# A nanobody against osmotically-inducible protein Y

The target is osmotically-inducible protein Y from Pseudoxanthomonas helianthi.

Target sequence: MPQKDSEQPLDDSMITTKVKAEMLAAKDVPGTKIEVKTVNGVVSLTGDVRSQAEADRAAEVARKVKGVANVDASGLKVVPDAGEMPKK

Starting nanobody, numbered sequentially: QVQLVESGGGLVQAGDSLRLSCAASGRTVIFAFMGWFRQAPGKERERVASINDLFDRIDYADSVKGRFTISRDNAKRTLYLQMNTLKPEDTAVYYCAAIDVDGELYWGQGTQVTVSS

Predicted complex (target, then binder):
């Protein structure tokens, strides 16, 4: 999906921060392995998960955050036994 | 630049207590989320406890409720984890993490906690 410049950069930044915090707090989501970006309320999740169930759960967590218009989880890759350290 | 440095880990016996500290240094930033995570060998890193100012909420893993207490001292820019009634299952490297108000995520280097017997 081509990324557009945000028309609401402060709101998008707050959404990203909230989604990141919920990813780290959530049970059964490998939040330390998921990158979060938000453009005009659309949250993009990228990274490695261990199963489709984990990918679905991550998308669900993101959808619950106020201000999220849509969640694009197509960047989540199912990689069984992905135990690598989180990216900076 | 912001650095998080954990301390207070060690080798202890089952039933003992430990207090972990995570000190923030470098550029002064306002944190919106701070938490303790742990990773045992061969396991995924898991959330132990967190303070989430964005949702005005403190969360604990079920396995530590009633035994661990998260707290912080904003004047000292330090996060704490009081760990009481330690069990061998609590053995792990403990990491501090924080998210600032701009959404930047920071991790510490980790401190080892080993609980024997």
């Amino acid at each position: 999906m081509p990324q557009k410049d945000s028309e609401q950069p402060l709101d998008d930044s707050m959404i990203t921060t909230k989604v990141k915090a919920e990813m780290l707090a959530a049970k059964d989501v490998p939040g330390t392995k998921i990158e979060v970006k938000t453009v005009n309320g659309v949250v993009s999740l990228t990274g490695d998960v261990r199963s489709q169930a984990e990918a679905d759960r991550a998308a669900e967590v993101a959808r619950k955050v106020k201000g999220v218009a849509n969640v694009d989880a197509s960047g989540l890759k199912v990689v069984p036994d992905a135990g690598e350290m989180p990216k900076k | 630049q912001v650095q998080l440095v954990e301390s207070g880990g060690g080798l202890v016996q089952a039933g003992d207590s430990l207090r972990l500290s995570c000190a923030a240094s470098g550029r002064t930033v306002i944190f919106a989320f701070m938490g303790w995570f742990r990773q045992a060998p061969g396991k995924e890193r898991e959330r132990v406890a967190s303070i989430n100012d964005l949702f005005d909420r403190i969360d604990y893993a079920d396995s530590v409720k009633g035994r661990f207490t998260i707290s912080r001292d904003n004047a000292k820019r330090t996060l704490y984890l009081q760990m009481n009634t330690l069990k061998p299952e609590d053995t792990a490297v403990y990491y501090c993490a924080a998210i600032d108000v701009d959404g930047e995520l920071y991790w510490g280097q980790g401190t080892q906690v080993t609980v024997s017997s």

All structures and binding effects here are computed predictions, not experimental measurements.

## CDR2 position 52 and CDR1 position 33

N52L replaces the binder's Asn52, which hydrogen-bonds to target Glu22. Claim: this mutant binds better than the parent sequence, here the starting nanobody. Agree or disagree?

Prediction: Disagree; it is about equal, so the parent stays. Leu52 rests against Glu22, while binder Leu54 loses target Thr17. The new packing may simply offset what is lost.

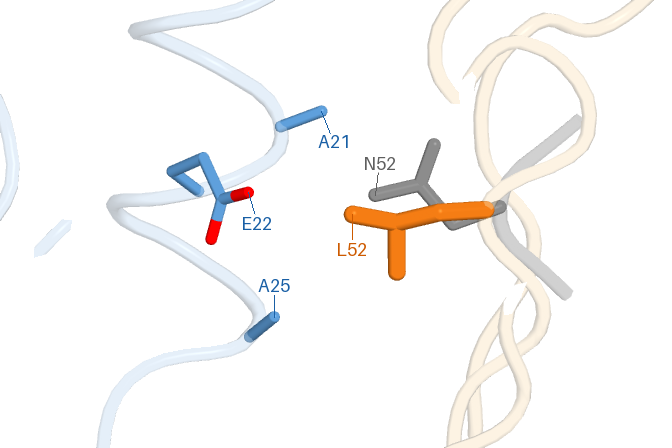
N52L beside target Ala21, Glu22 and Ala25, with the old side chain gray, the new one orange and target residues blue. These views use one predicted model apiece and draw its polar contacts as dashes; some don't hold up in repeat predictions, and the text doesn't count them.

The binder's Phe33 lies against Ala21 and Leu24 on a target helix. Does F33P improve the fit?

Prediction: No, binding worsens greatly, and Pro33 is not kept. The mutant cannot be placed reliably on the target. Proline probably removes a useful hydrophobic surface and may also distort the backbone.

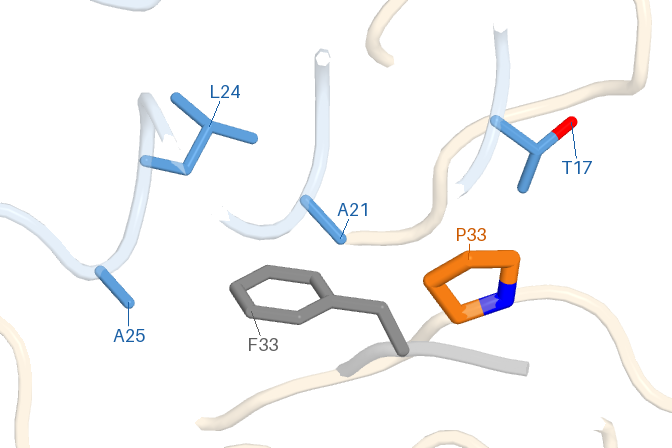
F33P with target Thr17, Ala21, Leu24 and Ala25.

Now F33P comes with V101G, D102E and L105Y in CDR3. In the parent, Phe33 touches target Ala21 and Leu24, Val101 grazes Thr17, Asp102 grazes Ser13 and Thr17, and Leu105 contacts Leu24. Does this mutant hold the target less tightly?

Prediction: Yes, far less tightly, and it is dropped. Again no dependable binding arrangement emerges. F33P alone does this too, so little can be learned about the other substitutions.

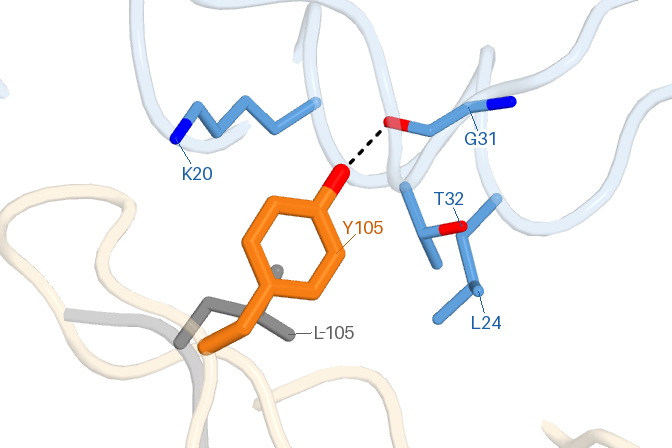
L105Y with target Lys20, Leu24, Gly31 and Thr32.

## CDR3 position 99 and the neighboring loops

I99L changes the binder's Ile99, which sits against target Lys20, Ala21 and Leu24. Claim: this mutant outperforms the parent sequence. Agree or disagree?

Prediction: Agree, it binds far better and becomes the parent. Leu99 contacts target Thr17, Lys20 and Ala21, while binder Phe33 gains target Ala25 and binder Phe37 gains target Thr32. Leucine branches farther from the backbone than isoleucine, which may let the surrounding surface settle more closely on the helix.

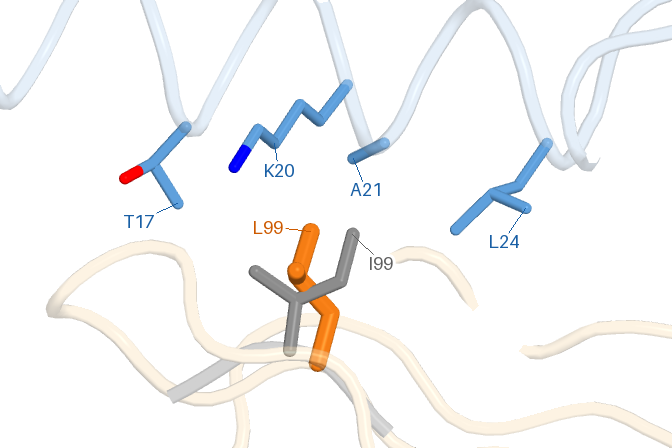
I99L with target Thr17, Lys20, Ala21 and Leu24.

Consider F55I, R57T, D59L and L99F together. The binder's Phe55 touches target Lys18 and Glu22, Arg57 forms a salt bridge with Glu22, Asp59 brushes Ala25, and Leu99 meets Thr17, Lys20 and Ala21. Does the combination improve complementarity?

Prediction: No, binding is much worse, and the parent remains. The complex has no trustworthy modelled pose. Losing the salt bridge and crowding position 99 are plausible causes that this mutant cannot separate.

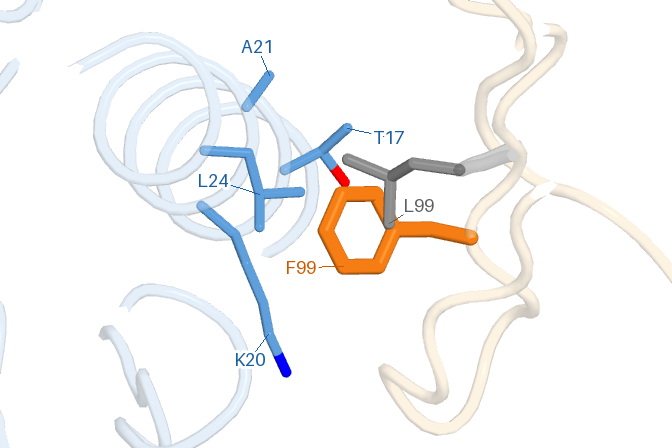
L99F with target Thr17, Lys20, Ala21 and Leu24.

Another mutant combines A32M, F55Y, D59L and L105F. The binder's Ala32 and Asp59 only skim target Thr17 and Ala25, respectively; Phe55 contacts Lys18 and Glu22, and Leu105 contacts Leu24. Does binding weaken?

Prediction: Yes, it weakens, so none is kept. Met32 reaches target Thr17, Lys18 and Ala21, Leu59 reaches Ala25, and Phe105 retains Leu24. However, Tyr55 loses Lys18, binder Val101 loses its backbone hydrogen bond to Thr17, and binder Phe37 leaves Leu24. The added bulk may displace more useful contacts than it makes.

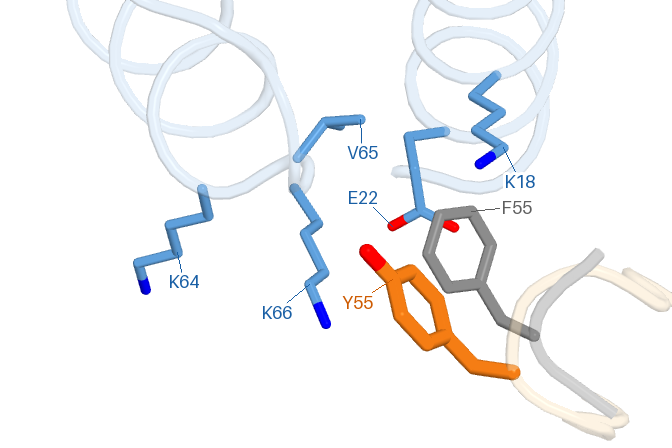
F55Y with target Lys18, Glu22, Lys64, Val65 and Lys66.

Take N52L, L54Y, V101D and G103A. The binder's Asn52 hydrogen-bonds to target Glu22, and Leu54 touches Thr17 and Lys18. The Val101 backbone hydrogen-bonds to Thr17, and that of Gly103 to Thr17 and Lys20. Claim: this mutant is the better binder. Agree or disagree?

Prediction: Agree, it binds better, and all four substitutions enter the parent sequence. Leu52 covers target Ala21, Glu22 and Ala25, and Tyr54 lies on Lys18. Asp101 and Ala103 keep the backbone bonds to Thr17; Ala103 adds packing there but loses the Lys20 bond. Binder Phe55 lets go of the target. Broader nonpolar coverage may help, but no single substitution earns the credit, and N52L was neutral alone.

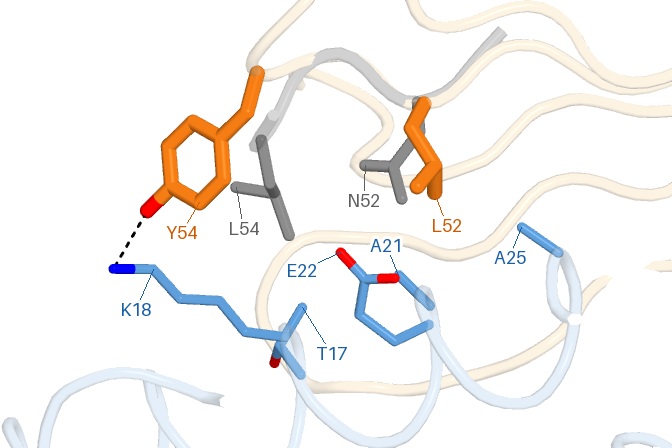
N52L and L54Y with target Thr17, Lys18, Ala21, Glu22 and Ala25.

## From the rim to the middle of the interface

The binder's Asp59 makes only glancing contact with target Ala25. Does D59N improve the interface?

Prediction: No, binding is essentially unchanged, and Asp59 stays. Asn59 is just as peripheral, which suggests that the charge here matters little.

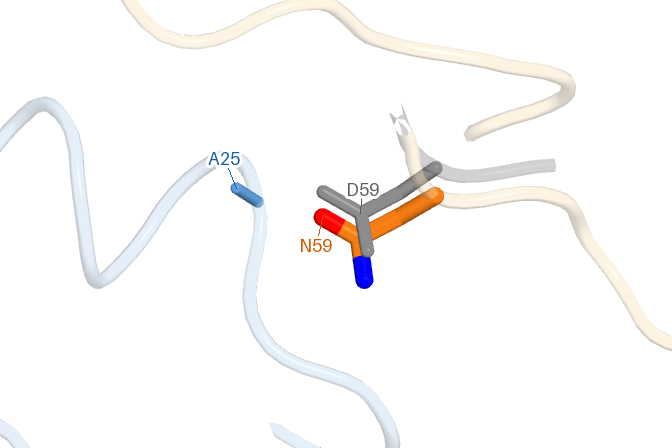
D59N with target Ala25.

A103V enlarges the binder's Ala103, which touches target Thr17 and hydrogen-bonds to it through the backbone. Does the grip loosen?

Prediction: No, it is about the same, and Ala103 is retained. Val103 contacts target Thr16, Thr17 and Lys20 but gives up the hydrogen bond, perhaps an even trade.

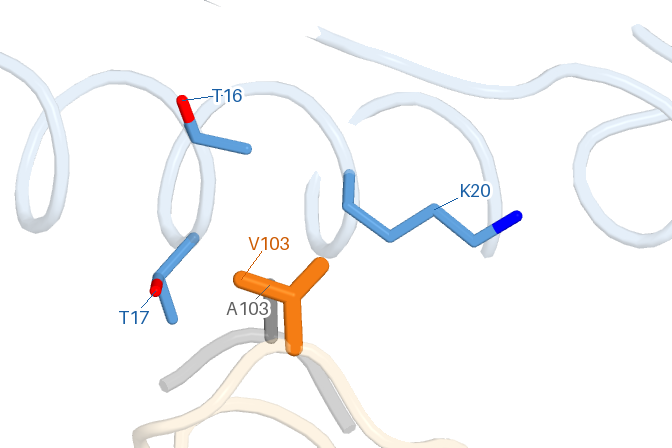
A103V with target Thr16, Thr17 and Lys20.

In the current parent, Leu99 nestles against target Lys20, Ala21 and Leu24. Claim: the L99Y mutant binds better. Agree or disagree?

Prediction: Disagree; it binds far worse and is discarded. Tyr99 touches target Thr17, Lys20 and Leu24 but misses Ala21, and binder Asp101 loses its backbone bond to Thr17. The ring is probably too large for the space beside Ala21.

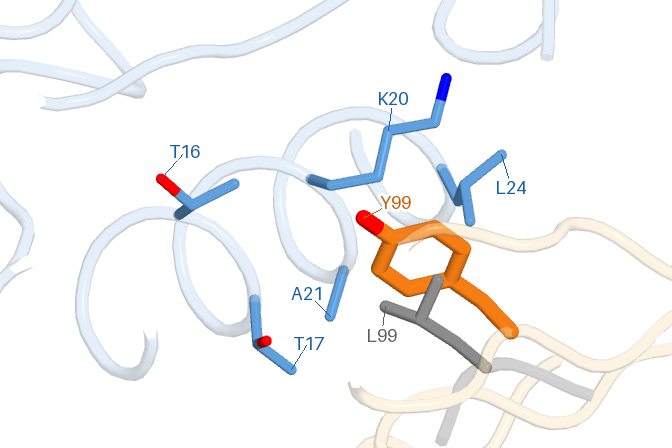
L99Y with target Thr16, Thr17, Lys20, Ala21 and Leu24.

The binder's Asp102 lightly brushes target Ser13 and Thr17. Does D102Y give a better fit?

Prediction: No, binding is about equal, so the parent stands. Tyr102 merely grazes Thr17. This side chain seems too far out on the rim for its size or charge to count.

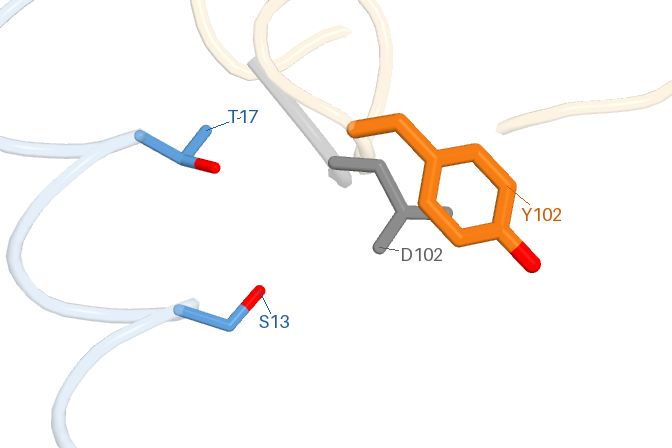
D102Y with target Ser13 and Thr17.

## The loops along the helix from Thr17 to Ala25

L52T, D53N, Y54V and A103G come together. The binder's Leu52 covers target Ala21, Glu22 and Ala25, Asp53 has no stable partner, Tyr54 rests on Lys18, and Ala103 touches and hydrogen-bonds to Thr17. Does this mutant bind less tightly?

Prediction: Yes, less tightly, and it is set aside. Thr52 only skims the helix, and neither Asn53 nor Val54 holds a contact. Gly103 bonds through its backbone to target Thr17 and Lys20, but binder Asp101 loses its Thr17 bond. The smaller side chains likely leave the helix poorly covered.

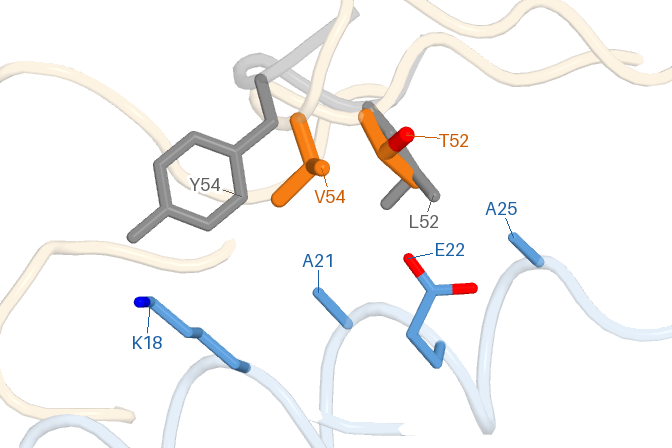
L52T and Y54V with target Lys18, Ala21, Glu22 and Ala25.

L99E puts an acid in place of the binder's Leu99, which contacts target Lys20, Ala21 and Leu24. Claim: this mutant binds better than the parent sequence. Agree or disagree?

Prediction: Disagree; it binds worse, and Leu99 stays. Glu99 touches target Thr17, Lys20 and Ala21 and hydrogen-bonds to the Ala21 backbone, but forms no salt bridge with Lys20. Partly burying an unpaired charge probably costs more than the bond returns.

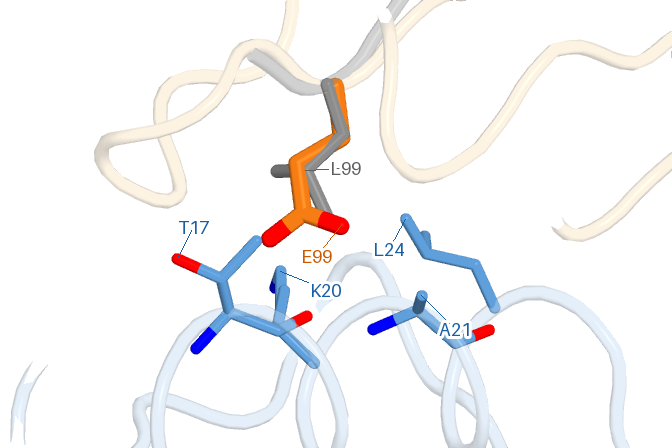
L99E with target Thr17, Lys20, Ala21 and Leu24.

L99F, now alone, replaces the same leucine against target Lys20, Ala21 and Leu24. Does it improve complementarity?

Prediction: No, binding worsens sharply, and the parent is kept. Like tyrosine, Phe99 touches target Thr17, Lys20 and Leu24 but misses Ala21, although binder Tyr54 gains target Met14 and Thr17. Both rings fare badly, pointing to size and shape rather than tyrosine's hydroxyl.

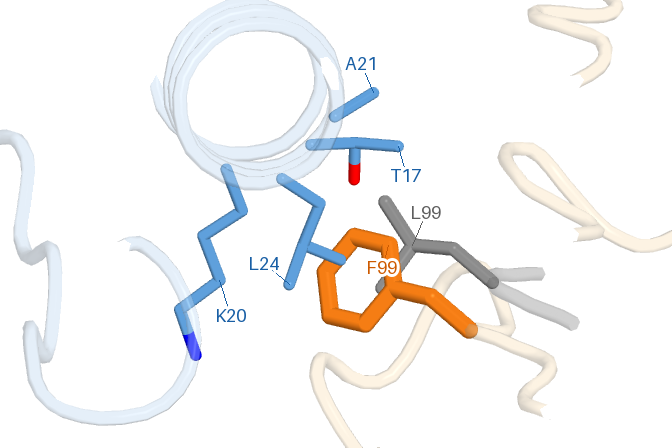
L99F with target Thr17, Lys20, Ala21 and Leu24.

Next are A32P, L52I, Y54L and L99V. The binder's Ala32 grazes target Thr17 and Ala21, Leu52 covers Ala21, Glu22 and Ala25, Tyr54 touches Lys18, and Leu99 meets Lys20, Ala21 and Leu24. Does the hold weaken?

Prediction: Yes, greatly, and none is carried forward. Pro32 contacts target Thr17 and Ile52 keeps leucine's partners, but Leu54 disengages and Val99 scarcely reaches the helix. Lost packing at 54 and 99 is a likely cause, though neither is isolated.

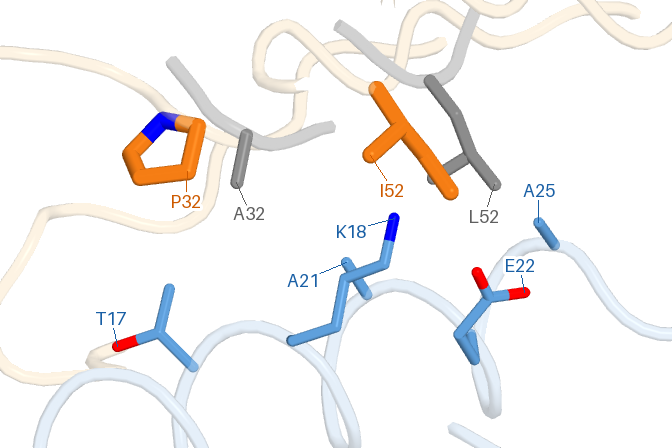
L52I and A32P with target Thr17, Lys18, Ala21, Glu22 and Ala25.

F55S replaces the binder's Phe55, which has no lasting target contact in the current parent. Claim: this mutant is the better binder. Agree or disagree?

Prediction: Agree, it binds better and becomes the parent sequence. Ser55 makes no lasting contact either, but binder Tyr54 gains target Ala21 and binder Leu99 gains target Thr17. The effect appears indirect: removing an idle ring may give neighboring Tyr54 room to settle.

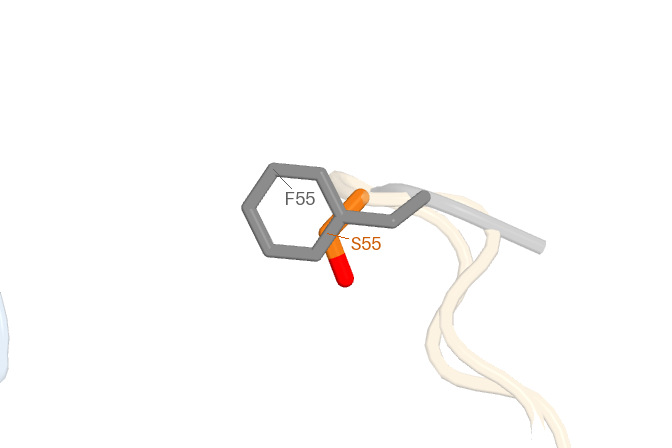
F55S, with no target residue close enough to be drawn.

Consider A32D, F33P, S50I and L99I. The binder's Ala32 skims target Thr17 and Ala21, and Ser50 skims Ala25. Phe33 covers Ala21, Leu24 and Ala25, while Leu99 spans Thr17, Lys20, Ala21 and Leu24. Does this combination improve the fit?

Prediction: No, binding is far worse, and the parent remains. Ile50 gains packing on target Leu24 and Ala25, but Asp32 only grazes Thr17, Pro33 keeps only Ala21, and Ile99 keeps only Lys20 and Leu24. Binder Asp101 also loses its Thr17 bond. This fits the earlier single-substitution preferences for Phe33 and Leu99.

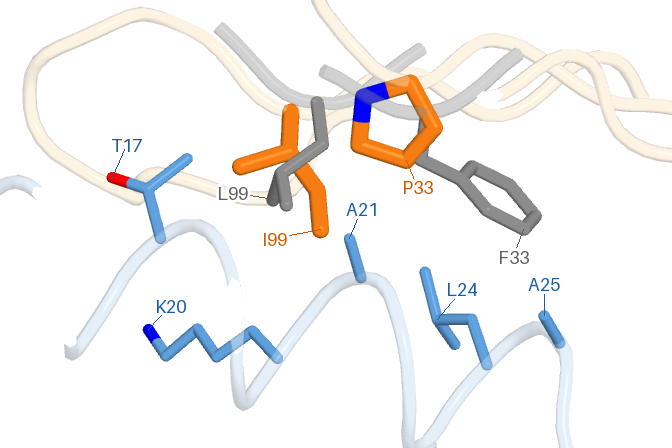
L99I and F33P with target Thr17, Lys20, Ala21, Leu24 and Ala25.

## The whole interface

The best design carries N52L, L54Y, F55S, I99L, V101D and G103A. It has a confidently modelled interface and is predicted to bind far better than the starting nanobody.

Final sequence: QVQLVESGGGLVQAGDSLRLSCAASGRTVIFAFMGWFRQAPGKERERVASILDYSDRIDYADSVKGRFTISRDNAKRTLYLQMNTLKPEDTAVYYCAALDDDAELYWGQGTQVTVSS

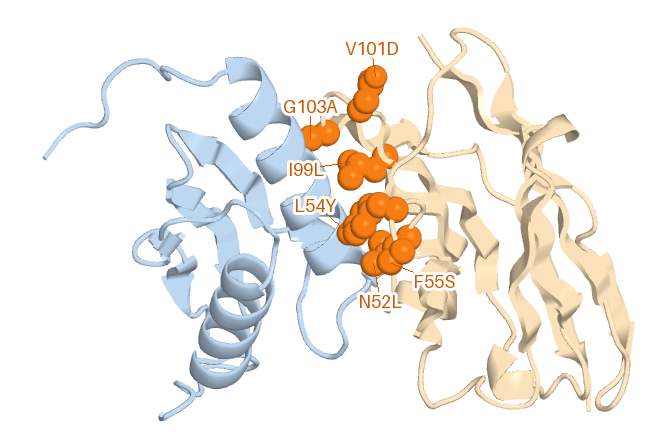
The final complex, with the target pale blue, the binder pale orange and side chains that differ from the start as orange spheres.

The predictions favor close nonpolar coverage of the target helix from Thr17 to Ala25. Binder position 99 does best with leucine, ahead of isoleucine, glutamate and aromatic rings. Phe33 covers target Ala21, Leu24 and Ala25, helped by binder Leu52 and Leu105. Binder Tyr54 packs on target Lys18, Ala21 and Glu22 and hydrogen-bonds to Glu22 and the Lys18 backbone; beside this tyrosine, a small serine at 55 is preferred to phenylalanine.

Polar contacts surround this patch. The backbones of binder Asp101 and Ala103 hydrogen-bond to target Thr17. Binder Arg57, Glu44 and Asp62 form salt bridges with target Glu22, Lys33 and Lys27, respectively, though none was tested alone. Binder positions 59, 102 and 103 tolerate the single substitutions tried without gain.

The predictions favor avoiding proline at 33, rings or a negative charge at 99, and combinations that shorten the side chains at 52 and 54 until they no longer reach the helix.